Engineer: The target is a DUF3757 domain-containing protein from the Yersinia pseudotuberculosis complex: MKKSMLFLSLILSAPYIMANELSSCPNKSEISYQQGVYTTPDGKWLGVSVGVENSGDVRHFLYVKYIPYNAFNMDIGRLNNCTYALASGSVDMYFYDERALALEGVFVSLMGHMFWEKTTTSGKESYICTASSVNDCTFTRLDDDVVDDYKNRQ

The starting design is a 93-residue minibinder: MKILEYKMEIIKEEEVDEFLEKFKEENPRIGLLFLKELRKIVPIEELKKLFEEYDVKFIAYVGLVEIDGEKYFVAIIINKDGKKEQRYEKLEE

This is the structural model for those sequences.
């Protein structure tokens, strides 16, 4: 079976196996600034200001970008960055894991999430969610087993 | 991440593409980790001096870094407006 039939059912249905997690970009109140570095208490989000005028506390969320994995469109892709306004300019925050294997970033699904629009990033198809609140730009973080299933379908 | 070595280069706008082609891969996270560690060594105020007082347009940092026992070359190019380009290459050992 038995796994194949079960996995197919679970994959075709948005992440109902409870291993996946509803998520969004961090709220501005969770983002701390110190010496050009932006972090969250859980240590999972990182941004670094590189510009002379791009420093100081985060003002508000701007948008989040998603890059599809291969031809899977909204089914699975990488969360590229969450972008926030500063007093002058902006800062991109990336989800990262201190483990070396997590340098690929976080895989998410946009299936079942509203307010995402197709766009182009560096000549390639991507999706963007622009809102005043991170809670409007939700996504599903995918469990490693789900991600591995998609990688093996190529 | 641990920085083993690094250096700074001032580069001209026309040299940016040629400089970046020396490295094959892009990964914003490894670039951000490199910048995070660099901030402990090179304060943001020193970058301000270079861009404003010395009329520098582009700065490149190239580092040899270690993550979980693996070594990488990482390059970051920064301009005065805070735009950055990053590249990396894993070292085989």
């Amino acid at each position: 079976m038995k796994k194949s039939m079960l996995f197919l059912s679970l994959i075709l249905s948005a992440p109902y196996i409870m291993a996946n997690e509803l998520s969004s970009c961090p709220n501005k109140s969770e983002i701390s600034y110190q010496q050009g570095v932006y972090t969250t208490p859980d240590g999972k989000w990182l941004g670094v200001s590189v510009g002379v005028e791009n420093s100081g506390d985060v003002r508000h969320f701007l948008y989040v970008k998603y890059i599809p994995y291969n031809a899977f469109n909204m089914d699975i892709g990488r969360l590229n960055n969450c972008t926030y306004a500063l007093a002058s300019g902006s800062v991109d925050m990336y989800f990262y894991d201190e483990r070396a294997l997590a340098l690929e970033g976080v895989f998410v699904s946009l299936m079942g999430h509203m307010f995402w629009e197709k766009t182009t990033t560096s000549g390639k198809e991507s999706y963007i969610c622009t809102a005043s609140s991170v809670n409007d730009c939700t996504f599903t973080r995918l469990d490693d087993d789900v991600v591995d299933d998609y990688k093996n379908r190529q | 991440m641990k920085i083993l070595e690094y250096k700074m280069e001032i580069i001209k706008e026309e040299e940016v593409d040629e400089f970046l082609e020396k490295f094959k891969e892009e990964n914003p996270r490894i670039g951000l980790l490199f910048l995070k560690e660099l901030r402990k060594i090179v304060p943001i105020e020193e970058l301000k001096k270079l861009f404003e007082e010395y009329d520098v347009k582009f700065i490149a940092y190239v580092g040899l870094v270690e993550i979980d026992g693996e070594k990488y070359f990482v390059a970051i190019i920064i301009n005065k407006d805070g735009k950055k380009e990053q590249r990396y290459e894993k070292l085989e050992e």

How does it sit?

Analyst: Mainly on its second helix. Binder P28, R29, L32 and L33 gather around target Y94 and Y96, while binder L32, L35 and K36 cover a hydrophobic patch formed by target L46, V48 and V50. Binder N27, R29 and R39 hydrogen-bond to the target backbone, and F51, in the third helix, meets target V52. These structures are modeled, so every binding effect is a prediction rather than a measurement.

Engineer: Is binding preserved, improved, or reduced following the binder replacement K36→S?

Analyst: Reduced, by prediction. In the second helix, the lysine lies against target L46. Serine has much less reach, but the variant can't be placed reliably, so the cause is uncertain. The starting design remains the reference, our best so far.

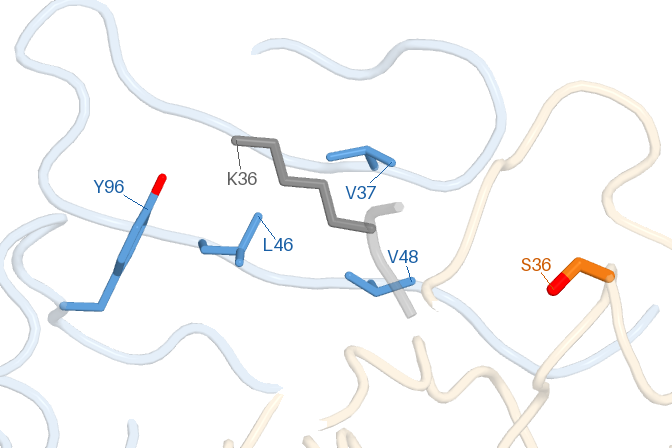
K36→S laid onto the earlier pose, with the old side chain gray, the new one orange, and target V37, L46, V48 and Y96 blue. Here and below, any dashes link polar atoms that lie close in one sampled model; the description keeps to bonds found in a majority of the models.

Engineer: Tell me whether L32→A leaves binding better or worse than the reference.

Analyst: Better, as modeled, so it becomes the reference. Leucine touches target L46, V48 and Y94; alanine keeps only Y94, while binder I44 gains contact with target V50. A smaller side chain may let the helix settle more comfortably against the target's strands.

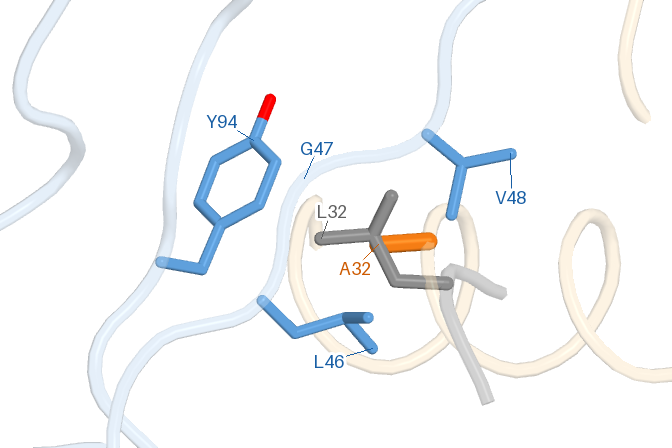
L32→A beside target L46, G47, V48 and Y94.

Engineer: True or false: a variant with A32→L, V42→S and L47→I binds less tightly than the reference.

Analyst: True, it's predicted to bind less tightly. The restored leucine spreads over target L46, G47, V48 and Y94. Binder position 47, in the third helix, loses target V50, and loop position 42 has no lasting contact either way. This fits a preference for alanine at 32, though the step doesn't isolate it.

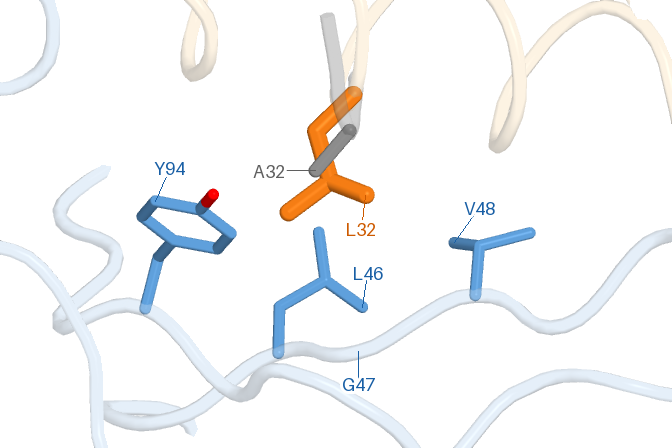
A32→L beside target L46, G47, V48 and Y94.

Engineer: What's the binding verdict on I44→E?

Analyst: Indifferent: no real predicted change. This third-helix position trades packing against target V50 and G51 for a hydrogen bond to target S55. The two may roughly cancel, and the reference keeps isoleucine.

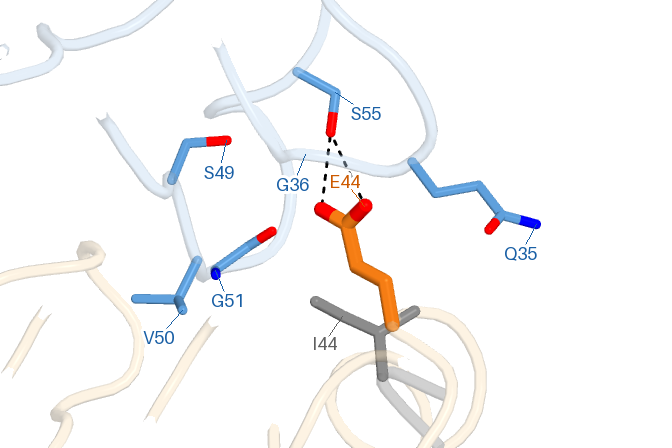
I44→E with target V50, G51 and S55 among its neighbors.

Engineer: I only have budget for variants that improve binding. Does I67→S qualify?

Analyst: It doesn't; predicted binding falls sharply. I67, in the binder's second strand, makes no consistent target contact, and the variant has no dependable placement, so contacts don't explain this. Isoleucine suits strands and may support the binder's own fold.

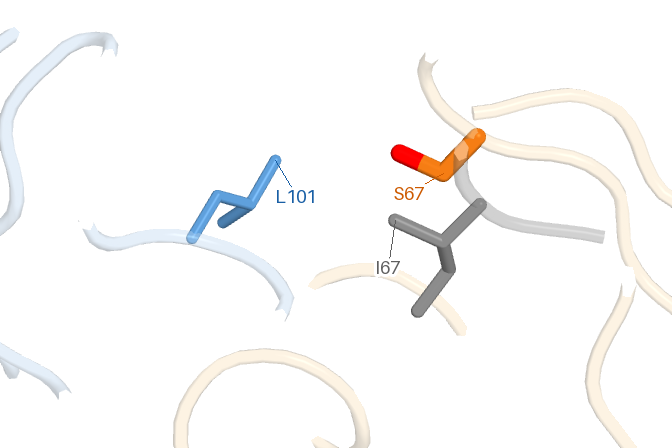
I67→S shown with target L101.

Engineer: Does L35→Y preserve, improve, or reduce binding?

Analyst: It greatly reduces expected binding. The second-helix leucine rests on target V48 and V50, a good match of aliphatic side chains. With tyrosine the bound arrangement is uncertain; its larger, rigid ring may not fit there.

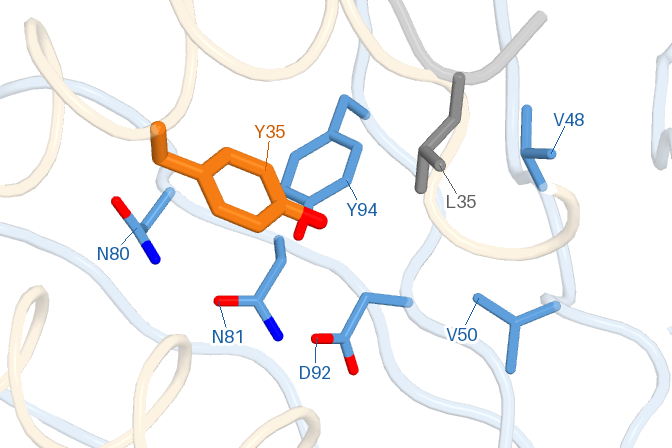
L35→Y overlaid on the earlier pose, near target V48, V50 and Y94.

Engineer: Do L35→W, R39→E and D81→A together leave binding better or worse?

Analyst: Far worse, in the prediction, with no trustworthy pose. In the reference, binder L35 covers target V48 and V50, R39 hydrogen-bonds to the backbone of target Q35 and S49, and loop residue D81 grazes target V52. Tryptophan may crowd the valines, and glutamate can't donate arginine's hydrogen bonds, but no single replacement can be blamed.

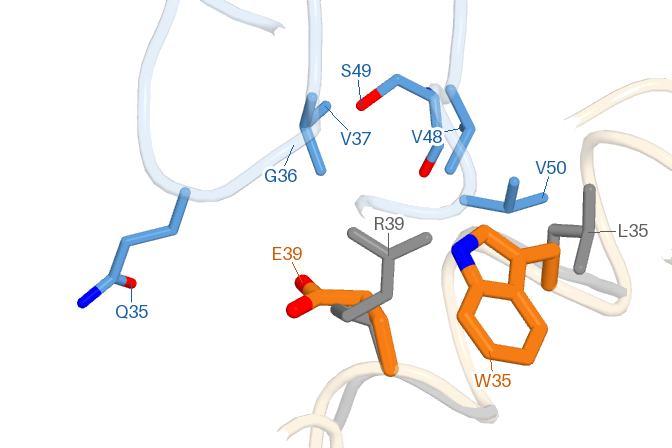
R39→E and L35→W overlaid on the earlier pose, near target Q35, V48, S49 and V50.

Engineer: True or false: K80→F binds less tightly than the reference.

Analyst: True, computed binding is weaker. The loop lysine only brushes target V52, whereas phenylalanine packs against it, as binder K48 now does. However, binder R39 loses its bond to the target Q35 backbone. The added packing may not repay that loss.

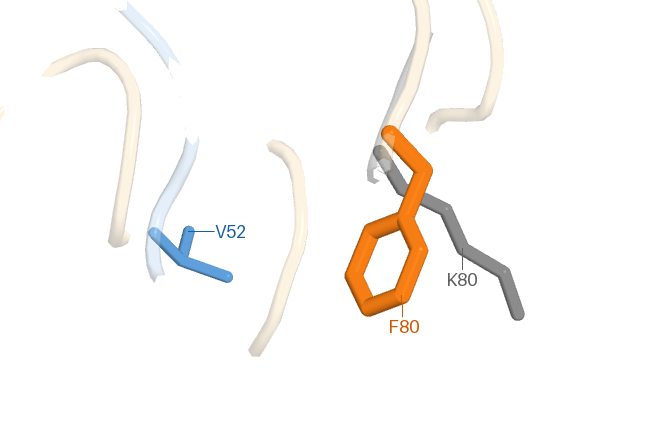
K80→F beside target V52.

Engineer: What's the verdict on K36→S, L47→Q and D81→N together?

Analyst: Favorable: stronger predicted binding, and all three join A32 in the reference. Serine touches target V37 as well as L46. Glutamine swaps packing on target V50 for a hydrogen bond to its backbone, and asparagine gives up a faint contact with target V52. Binder K48 and E52 now meet that valine, and R39 gains target V37 but loses its Q35 bond. Binder I44 leaves target V50.

The credit can't be divided. Since K36→S alone fares worse in the starting design, its effect may depend on its neighbors, or the other replacements may outweigh it.

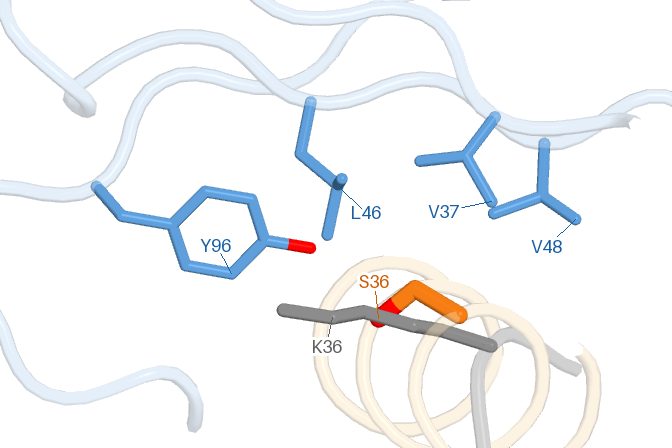
K36→S beside target V37, L46, V48 and Y96.

Engineer: On this reference, does I44→E earn a place in my budget?

Analyst: It does; modeled binding goes up, and it's carried forward. Isoleucine here only skims target Q35, G36 and S49. Glutamate lies against Q35, binder R39 regains its bond to that residue's backbone, and binder F51 picks up target G51. Unlike in the earlier step, there's no V50 packing to sacrifice and there is a bond to recover, which may explain the difference.

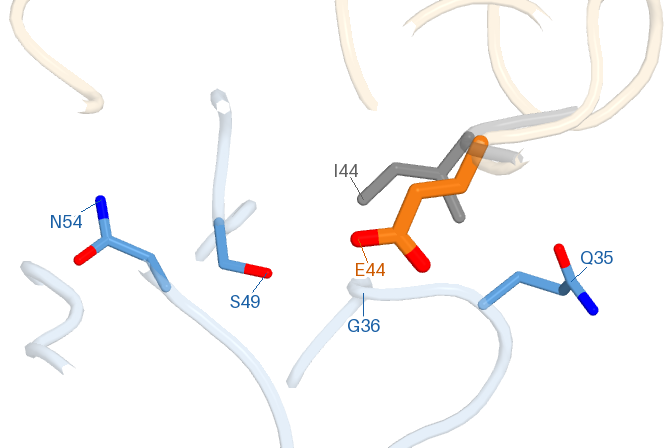
I44→E beside target Q35, G36, S49 and N54.

Engineer: Is binding preserved, improved, or reduced following I78→L?

Analyst: Reduced, by prediction. Both side chains reach target V50 from the binder's third strand, so the contacts offer no explanation. Isoleucine's branching near the backbone may suit the strand better.

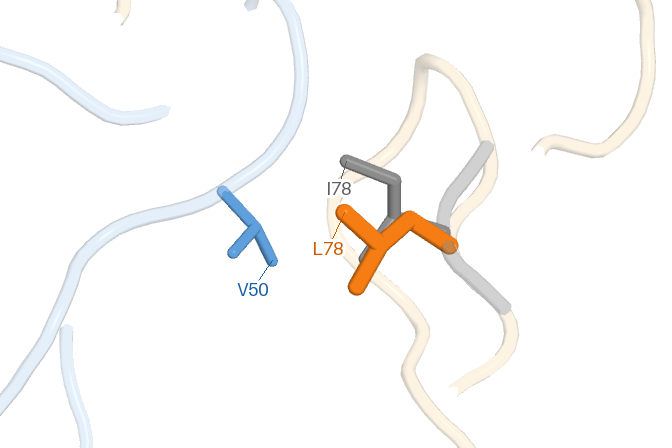
I78→L beside target V50.

Engineer: Tell me whether R39→N leaves binding better or worse.

Analyst: Far worse, as computed. From the second helix, arginine bonds to the backbone of target Q35 and S49 and leans on V37. Asparagine makes only glancing contact with target Q35, V37 and V48, and binder F51 loses target G51. Asparagine can donate hydrogen bonds, but it's probably too short to deliver them here.

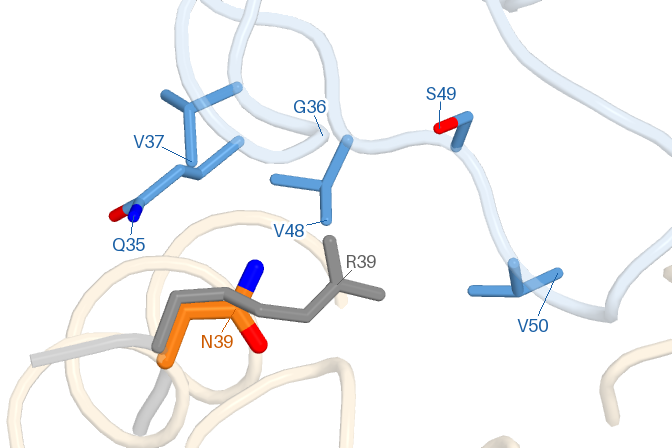
R39→N near target Q35, V37, V48 and S49.

Engineer: True or false: R39→T binds less tightly than the reference.

Analyst: True, it's expected to bind less tightly. Threonine keeps target V37 but makes neither backbone bond, and binder S36 loses V37. Meanwhile binder L35 gains target V50, and binder N81 meets target E53 and bonds through its own backbone to target N54. Those gains may explain why the drop is smaller than with asparagine.

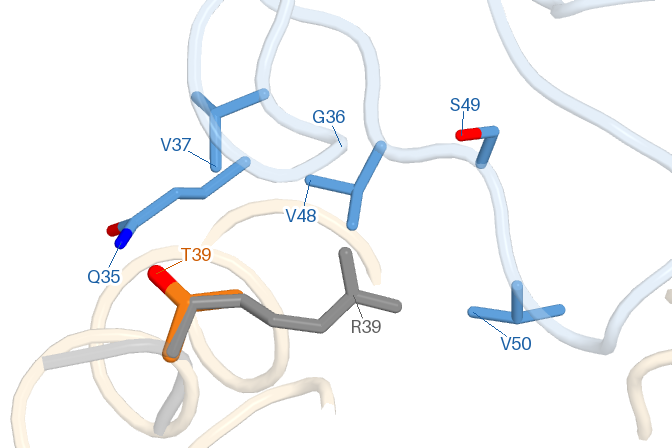
R39→T near target Q35, V37, S49 and V50.

Engineer: What's the verdict on P28→K, A32→K and I67→K together?

Analyst: Unfavorable: much weaker predicted binding, with no reliable placement. In the reference, binder P28 and A32 sit against the ring of target Y94, and I67 just grazes target L103. Long, charged lysines could crowd that ring or disturb the binder's fold, but their separate effects are unknown.

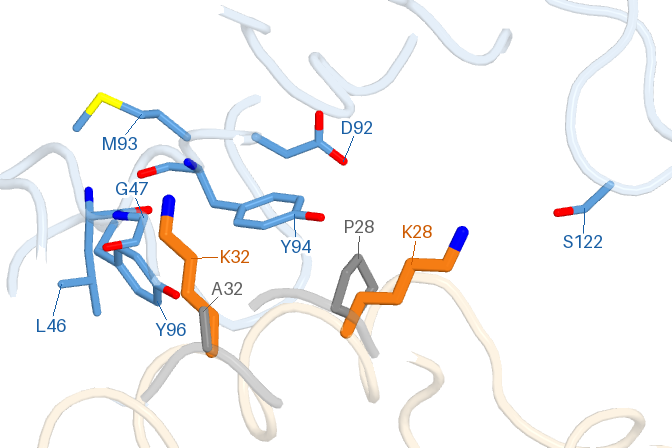
A32→K and P28→K overlaid on the earlier pose, near target L46, D92, Y94 and Y96.

Engineer: Does E44→H qualify for the budget?

Analyst: It doesn't; predicted binding goes down. Histidine touches target G36 and V50 in addition to Q35. Binder L35 gains target V50, Q47 bonds to that valine's backbone, and I67 reaches target A102. Yet binder R39 loses its Q35 bond and F51 loses target G51. Both interactions arrive with glutamate, and they may matter more than the wider contact.

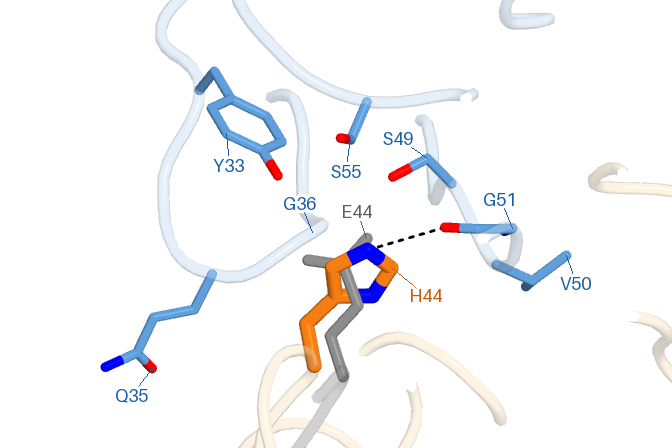
E44→H near target Q35, G36, V50 and G51.

Engineer: Which design is best overall?

Analyst: The one carrying L32→A, K36→S, I44→E, L47→Q and D81→N. It's predicted to bind far better than the start, and its interface is modeled with confidence: MKILEYKMEIIKEEEVDEFLEKFKEENPRIGALFLSELRKIVPEEEQKKLFEEYDVKFIAYVGLVEIDGEKYFVAIIINKNGKKEQRYEKLEE

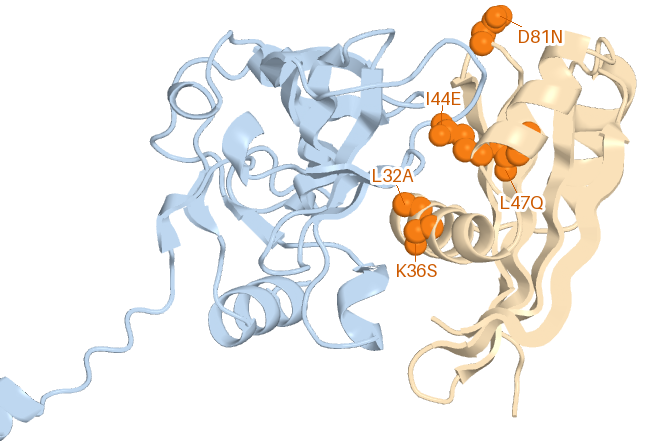
The final complex, with the target pale blue, the binder pale orange, and side chains that differ from the start as orange spheres.

Engineer: So what does this target want from a binder?

Analyst: The predictions favor a close-fitting second helix: compact P28 and A32 against target Y94, with aliphatic L33 and L35 over target L46, Y96 and V48. They also favor a long hydrogen-bond donor, R39, reaching the backbone of target Q35 and S49, with E44 nearby once S36, Q47 and N81 are present.

Binder I78 and K84 cover target V50, while K48, F51 and E52 surround target V52. Binder N27 and R29 bond to the backbone around target L103, though no step probes them.

The predictions discourage aromatic bulk at binder positions 35 and 80, shorter side chains at 39, histidine at 44, and lysines placed together at 28, 32 and 67. They favor keeping the strand isoleucines at 67 and 78, even where direct contact is scant. Extra contact alone is a poor guide here, since a smaller side chain can fare better than one that touches more of the target.